Nanobody variants against a putative small ubiquitin protein

The nanobody covered a surface of its target, a putative small ubiquitin protein, where an exposed strand lay between an alanine-rich helix and a lysine-rich helix. All structures and binding effects described here were computed, and none was measured.

Target sequence: MEHPEHSNQRPEGNNNTEAPAPVKAEAAAAVSAQQISLKVVNADGAEMFFKIKRGTQLKKLIDAYCKKQGISRGSVRFLFDGAPIDEMKTPEDLGMEDDDVIDAMVEQTGGSAVRQL

Starting nanobody: EVQLVESGGRLVRTGGSLRLSCAASGRVSIIMIVGWFRQAPGKEREVVAAIQMASGFTWHADFVKGRFTISRDNAKNTVYLQMNSLKPEDTAVYYCAAFTKDQMDLYVVYWGQGTQVTVSS

Modelled complex:
């Protein structure tokens, strides 16, 4: 007779698999699964790094960048692959991938110059 | 705002152990998550482990489960990565990153300089 094949009657299945949606999903999956890393680089080569959901409007990133740099939104143009970013679009809309680069360029002013402090 | 300094990377033999440190300074109160990342030559950067600073909840990538452990010492504003049972494929530059939250759905991320880990056969 072969060795018996019967499952243990230990209550092990009650403890581990029924844990409520534990906090693990908050820290790990949100950081990794639904978000991408983007880098904003200005003309001086200074970098700022962001983690953003693929479905979040880039306006949030642009506003945060300008706030942290102490600059007005209108003084800077943001480019992805050489094209101006429509800030109402999302990374998903623009086909952005992890580690993509956004260029922050000084906005060109044609005939009038207003000196900013 | 936030500065991170990694230390502890060095050459170790297969099967060996190593502990990396990530010391945070500056506005440490805004740090929500600290993650360890690594990048091997010719490969994309990948997340290794992360810890949520408020709760202490930890996450580890499947390729390091059972071998690596992230932990923190809040008194020292330092996050650690204990690496056991090291393999040659663990050879990489290891970075820590601090995820700070200004708004919902957006983190501003600060990176350390990286520390080299080399695992010899």
């Amino acid at each position: 007779m072969e060795h018996p094949e019967h499952s243990n009657q230990r209550p092990e299945g009650n403890n581990n698999t029924e844990a409520p949606a534990p906090v693990k999903a908050e820290a790990a999956a949100a950081v990794s699964a639904q978000q991408i890393s983007l880098k904003v680089v200005n003309a001086d080569g200074a970098e700022m790094f962001f983690k953003i959901k693929r479905g979040t409007q880039l306006k949030k990133l642009i506003d945060a960048y300008c706030k942290k740099q102490g600059i007005s939104r209108g003084s800077v143009r943001f480019l992805f692959d050489g094209a101006p970013i429509d800030e109402m679009k999302t990374p998903e809309d623009l086909g952005m991938e992890d580690d993509d680069v956004i260029d922050a360029m000084v906005e060109q002013t044609g005939g009038s110059a207003v000196r900013q402090l | 705002e936030v500065q991170l300094v990694e230390s502890g990377g060095r050459l170790v033999r297969t099967g060996g152990s190593l502990r990396l440190s990530c010391a945070a300074s500056g506005r440490v109160s805004i740090i929500m998550i600290v993650g360890w990342f690594r990048q091997a030559p010719g490969k994309e950067r990948e997340v290794v482990a992360a810890i949520q600073m408020a709760s202490g909840f930890t996450w580890h990538a499947d390729f390091v489960k059972g071998r690596f452990t992230i932990s923190r010492d809040n008194a020292k504003n330092t996050v650690y990565l204990q690496m056991n049972s090291l393999k040659p494929e663990d050879t990489a530059v290891y970075y820590c990153a601090a995820f700070t939250k200004d708004q919902m759905d957006l983190y501003v991320v600060y990176w350390g300089q990286g520390t080299q880990v080399t695992v010899s056969s």

Numbering is sequential along each chain rather than by an antibody scheme, and residues belong to the nanobody unless marked as the target's. In the starting design, which was the first lead, CDR3 ran along the target strand at F49 to K53, while CDR2 rested on the alanine-rich helix.

1. V108->E was expected to hurt binding badly. In CDR3, V108 had rested against target F50, and with glutamate there the complex could not be placed reliably. A charge was probably a poor partner for that aromatic ring.

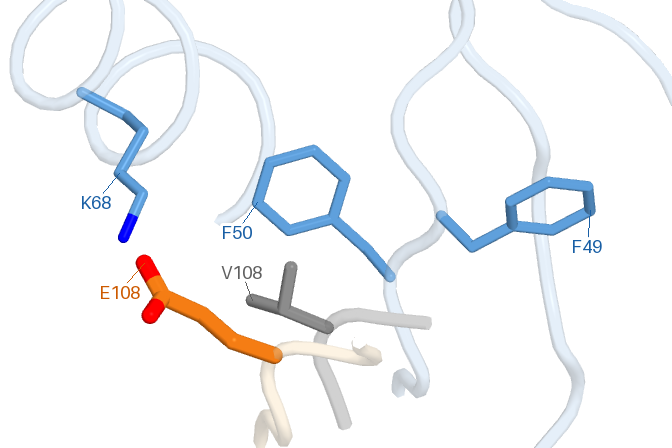
V108->E near target F49, F50 and K68, with the old side chain in gray, the new one in orange and target residues in blue. Throughout, dashed lines are the polar contacts of just the one model drawn; the discussion ignores those that don't recur across predictions.

2. With I33->A, predicted affinity decreased sharply. This CDR1 isoleucine had only grazed target A27 and V31, yet the variant had no dependable binding mode. Such light contacts did not explain so large an effect.

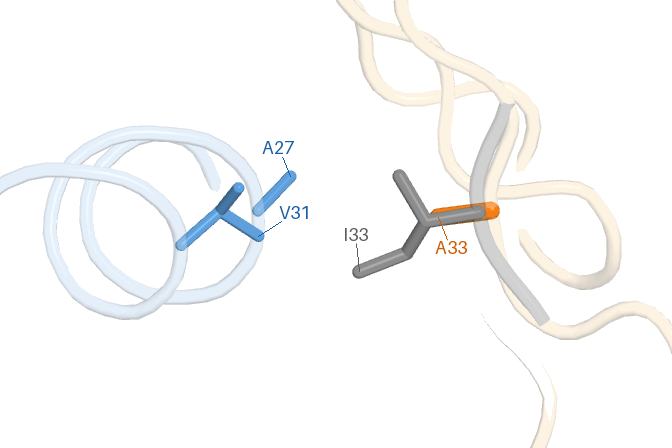
I33->A overlaid on the lead's pose, beside target A27 and V31.

3. F57->Y + F99->Y + Y107->K was expected to be a much weaker binder. F57 in CDR2 had covered target K24 and A27. In CDR3, F99 had met target V31 and K51, and Y107 had lain against target Q35 and K51. The new lysine may have been repelled by target K51, but the geometry was uncertain and no mutation could be singled out.

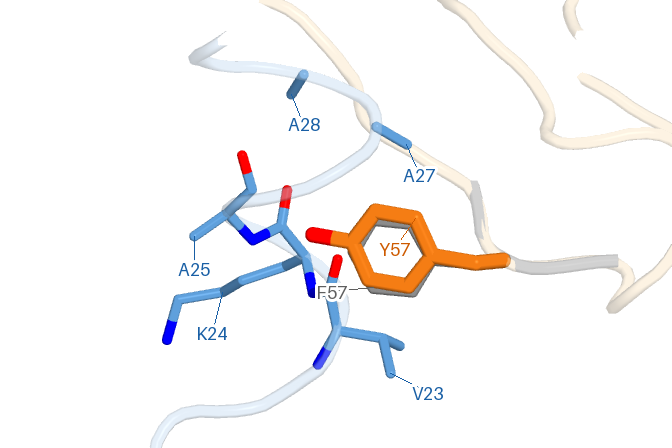
F57->Y overlaid on the lead's pose, near target K24 and A27.

4. The modelled interface deteriorated severely with F99->I + L106->F. L106 had nestled among target F50, I52 and L61. A phenyl ring may have crowded that hydrophobic patch, or isoleucine may have replaced the F99 ring poorly. There was no trustworthy structure to decide between these readings.

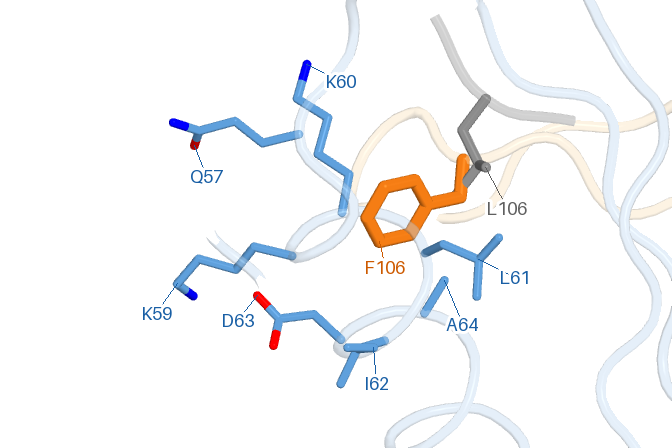
L106->F overlaid on the lead's pose, near target K60, L61 and A64.

5. I33->W + F57->W + Y107->E was expected to reduce affinity greatly. It put bulky indoles where I33 and F57 had faced the alanine-rich helix, and removed the ring beside target Q35 and K51. Crowding and lost packing were both plausible, although the new contacts could not be established.

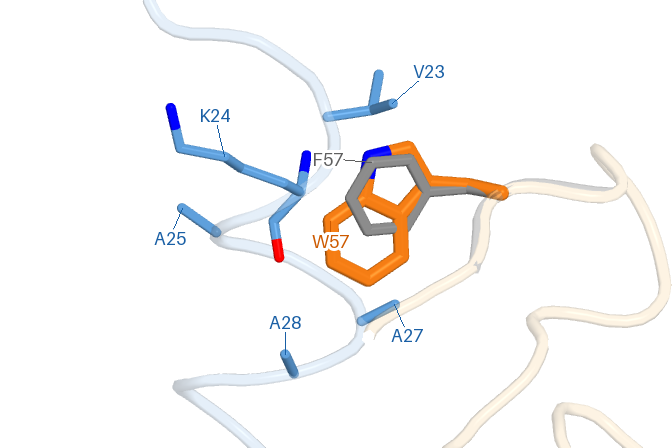
F57->W overlaid on the lead's pose, near target V23, K24 and A27.

6. For F57->L + D102->W + Q103->I, predicted affinity decreased steeply. D102 had formed a salt bridge with target K68, which tryptophan cannot do, and Q103 had brushed target K60 and A64. Hydrophobic side chains may have suited this charged helix poorly, but the F57 ring was also gone and the variant's placement was unresolved.

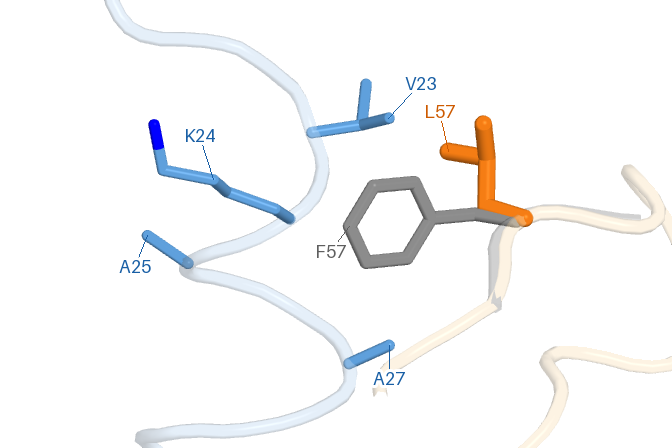
F57->L overlaid on the lead's pose, near target V23, K24 and A27.

7. F57->Q + Y107->D was expected to hurt binding considerably. Polar groups replaced the rings that had lain on target K24 and A27 and on target Q35 and K51, and no convincing arrangement emerged. Every variant with a charge at 107 had fared badly, though always alongside a mutation at 57.

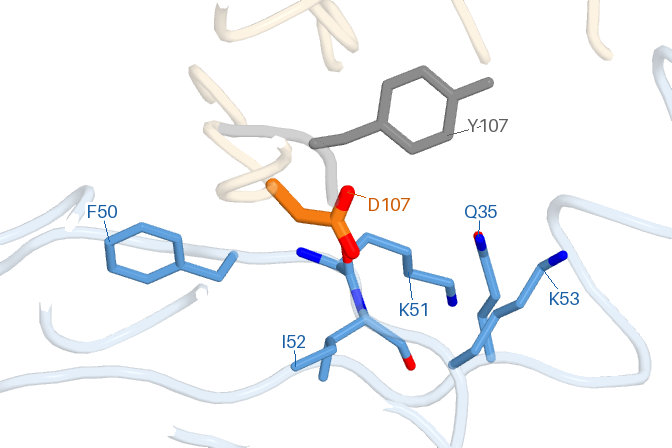
Y107->D overlaid on the lead's pose, near target Q35, K51 and K53.

8. I33->H was expected to give a far weaker binder. Where isoleucine had lightly touched target A27 and V31, histidine yielded no reliable complex. Together with the alanine result, this suggested that I33 might support the shape of the nanobody's own binding face. The starting design remained the current lead.

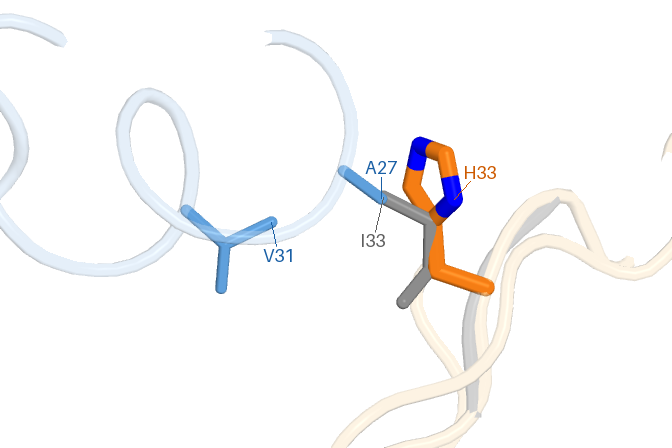
I33->H overlaid on the lead's pose, beside target A27 and V31.

9. T100->E was expected to enhance affinity greatly. The CDR3 threonine had made no lasting contact, whereas glutamate formed a salt bridge with target K68. Nearby, K101 gained packing and a salt bridge with target E26, while D102 lost its bridge to target K68 and M104 its backbone hydrogen bond to target K60. Charge pairing with both helices probably outweighed those losses. This variant became the current lead.

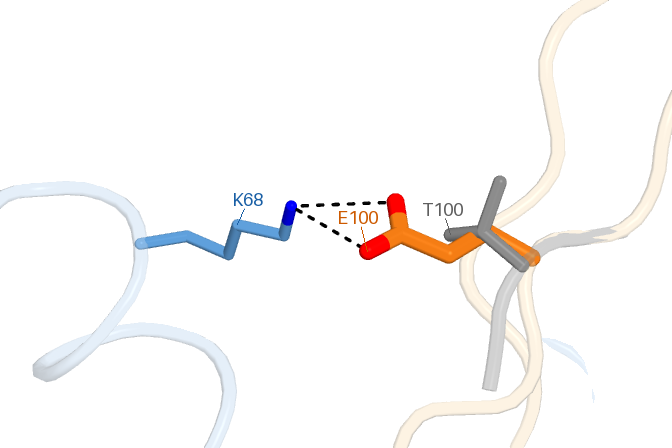
T100->E beside target K68.

10. With Q103->T + M104->P, the modelled interface improved. Threonine, like glutamine, only skimmed target K60. Proline lightly touched target Q35 and K53, where methionine had had no stable partner. These contacts hardly explained the gain, though proline may have stiffened CDR3 in a useful shape. Both mutations were carried forward into the current lead.

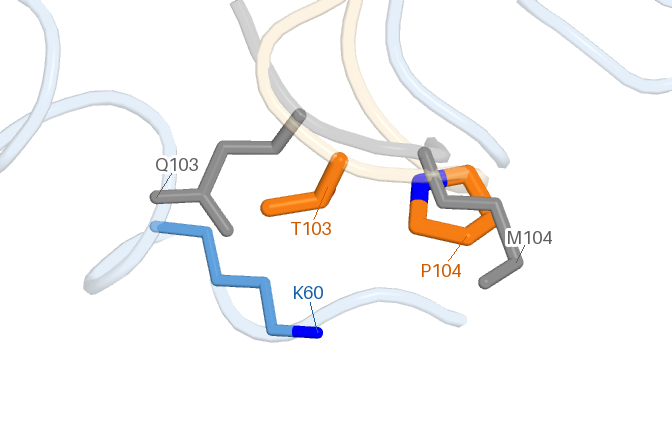
Q103->T + M104->P near target K60.

11. Predicted affinity decreased markedly with S55->T + G56->L + F99->G. S55 had just reached target V23, and neither new CDR2 residue held a contact. Glycine removed the packing of F99 on target K51 and may have loosened CDR3. Q52 gained a hydrogen bond to target E26, but M32 and Y107 lost their contacts with that residue, and Y107 stopped packing against target K51.

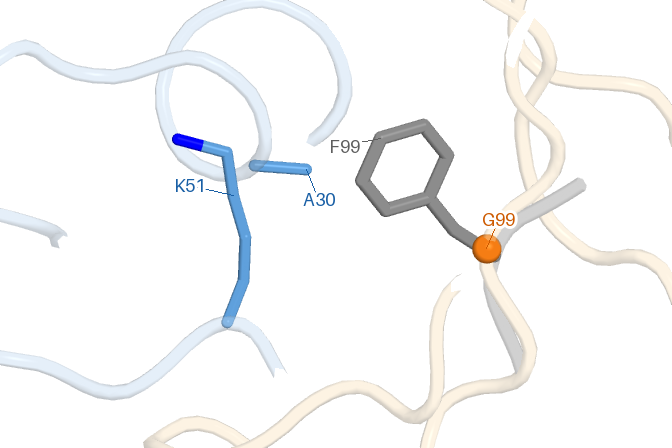
F99->G near target A30 and K51.

12. E100->H + Y110->I was expected to reduce affinity substantially. The salt bridge from E100 to target K68 gave way to a faint histidine contact, and I110 lost the tyrosine's light touch on that lysine. D105 also lost its backbone hydrogen bond and packing with target K53, and M32 left target E26. The result fitted the value of an acid at 100, without isolating it.

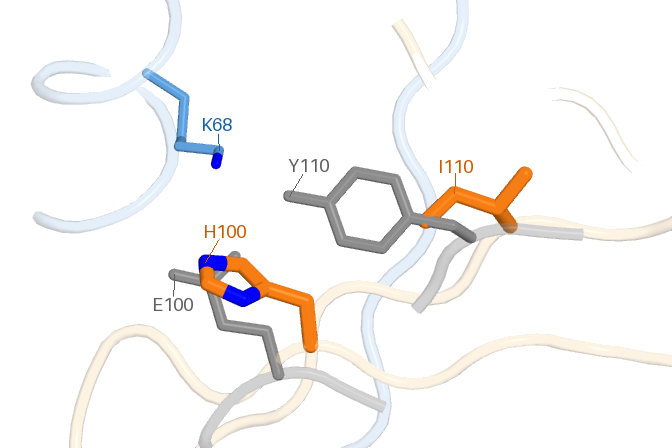
E100->H + Y110->I beside target K68.

13. Under Y107->I, the modelled interface deteriorated. Tyrosine had hydrogen-bonded to target E26 and lain against target A30, Q35 and K51, but isoleucine kept only the backbone hydrogen bond to target K51. The nanobody shifted and E1 settled against target K68, while the salt bridge from R45 to target D99, the packing of V47 on target V31 and the backbone bond from D105 to target K53 were lost. Isoleucine apparently lacked the reach to span strand and helix.

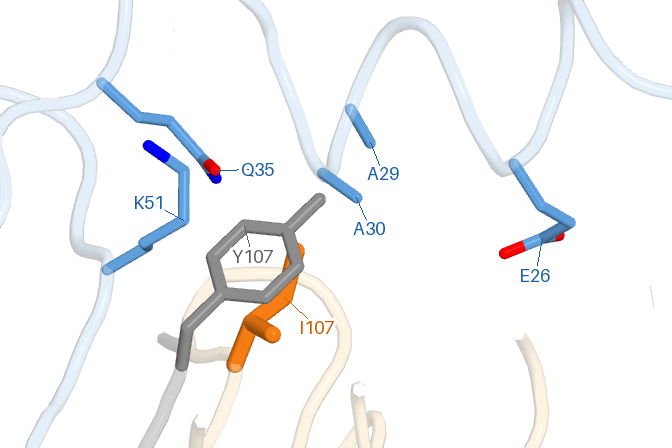
Y107->I among target E26, A30, Q35 and K51.

14. L106->D + V108->I was expected to be a much weaker binder. L106 had sat against target F50, I52 and L61, and V108 against target M48 and F50. The variant could not be positioned with confidence. Burying a carboxylate in the hydrophobic patch seemed the likelier cause, although neither mutation was tried alone.

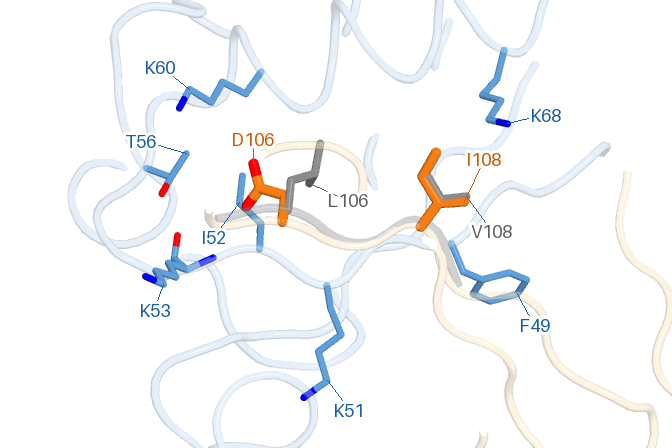
L106->D + V108->I overlaid on the lead's pose, near target F49, I52 and K60.

15. F57->S + V109->A was expected to hurt binding. F57 had covered target V23 and K24, whereas serine scarcely reached the valine. A109 kept its backbone hydrogen bond and packing with target F49 but lost target F50 and K51. Contacts from M32 and Y107 to target E26 also disappeared, as did Y107 packing on target K51. New packing by I33 on target A30 and A50 on target A27 apparently did not compensate.

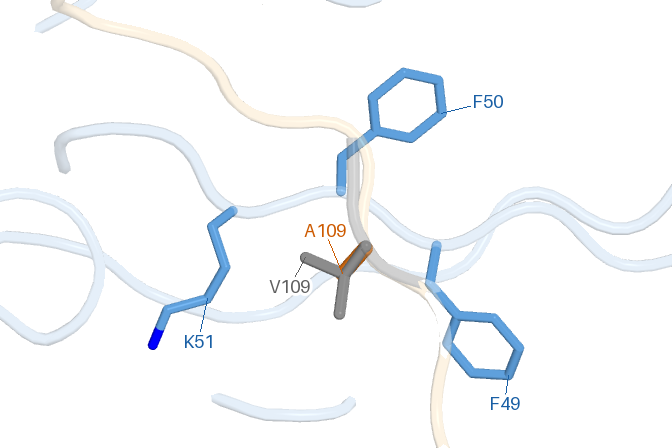
V109->A beside target F49, F50 and K51.

16. With Q52->L, predicted affinity was essentially unchanged. The CDR2 leucine kept glutamine's contact with target V23 and added target E26, while Y107 lost its packing on target K51. These changes may have cancelled out, and the current lead was retained.

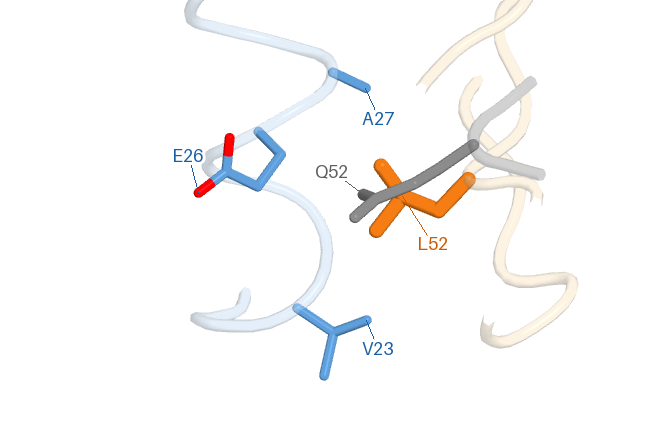
Q52->L near target V23, E26 and A27.

17. For M32->D + Q52->L + F57->D, predicted affinity increased. In CDR1, D32 gave up methionine's contact with target E26. L52 lay against target V23 and A27, D57 kept target V23 but not target K24, and Y107 again lost its packing on target K51. Since Q52->L alone had been neutral, one or both aspartates probably mattered, perhaps in concert with the leucine. Neither formed a salt bridge, so the contacts left the gain unexplained. This variant became the current lead.

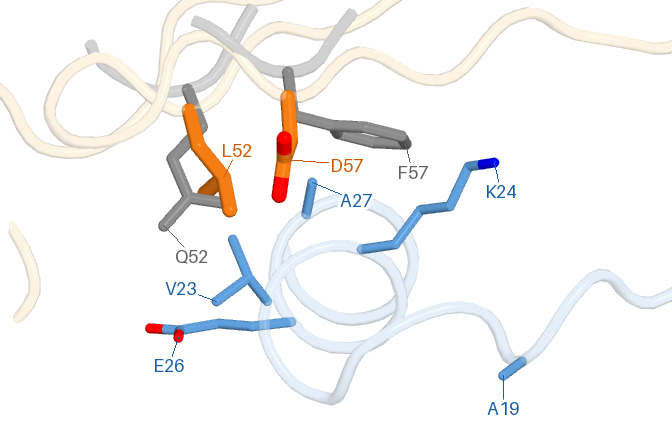
Q52->L + F57->D near target V23, K24, E26 and A27.

The best design overall was variant 17, carrying M32->D + Q52->L + F57->D + T100->E + Q103->T + M104->P. Its interface was modelled with confidence, and it was expected to be a much stronger binder than the start.

Final nanobody: EVQLVESGGRLVRTGGSLRLSCAASGRVSIIDIVGWFRQAPGKEREVVAAILMASGDTWHADFVKGRFTISRDNAKNTVYLQMNSLKPEDTAVYYCAAFEKDTPDLYVVYWGQGTQVTVSS

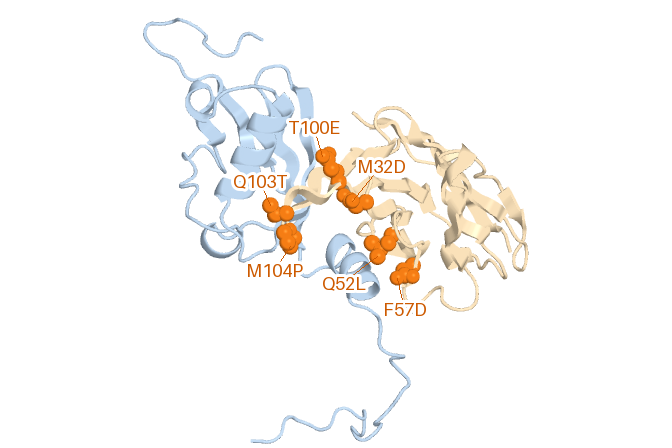
The whole final complex, with the target in pale blue, the nanobody in pale orange and side chains that differ from the start as orange spheres.

The predictions favored a CDR3 that paired with the target strand, through backbone hydrogen bonds from D105, Y107 and V109 to target K53, K51 and F49, respectively. Hydrophobic side chains surrounded that pairing, with leucine at 106 on target F50, I52 and L61, valines at 108 and 109 along the strand, and aromatic rings at 99 and 107. L52, W59 and the framework residues F37 and V47 covered the alanine-rich helix.

Around this core, the models favored complementary charges. The clearest case was glutamate at 100 facing target K68, accompanied by D102 at target K67, D105 at target K53 and K60, and K101 at target E26. Positions 32, 52, 57, 103 and 104 accepted change in suitable combinations. The predictions argued against alanine or histidine at 33, glutamate at 108 and isoleucine at 107. On the less direct evidence of combined mutations, they also disfavored a charge at 106 or 107, extra bulk at 106, a smaller side chain at 109 and replacement of F99.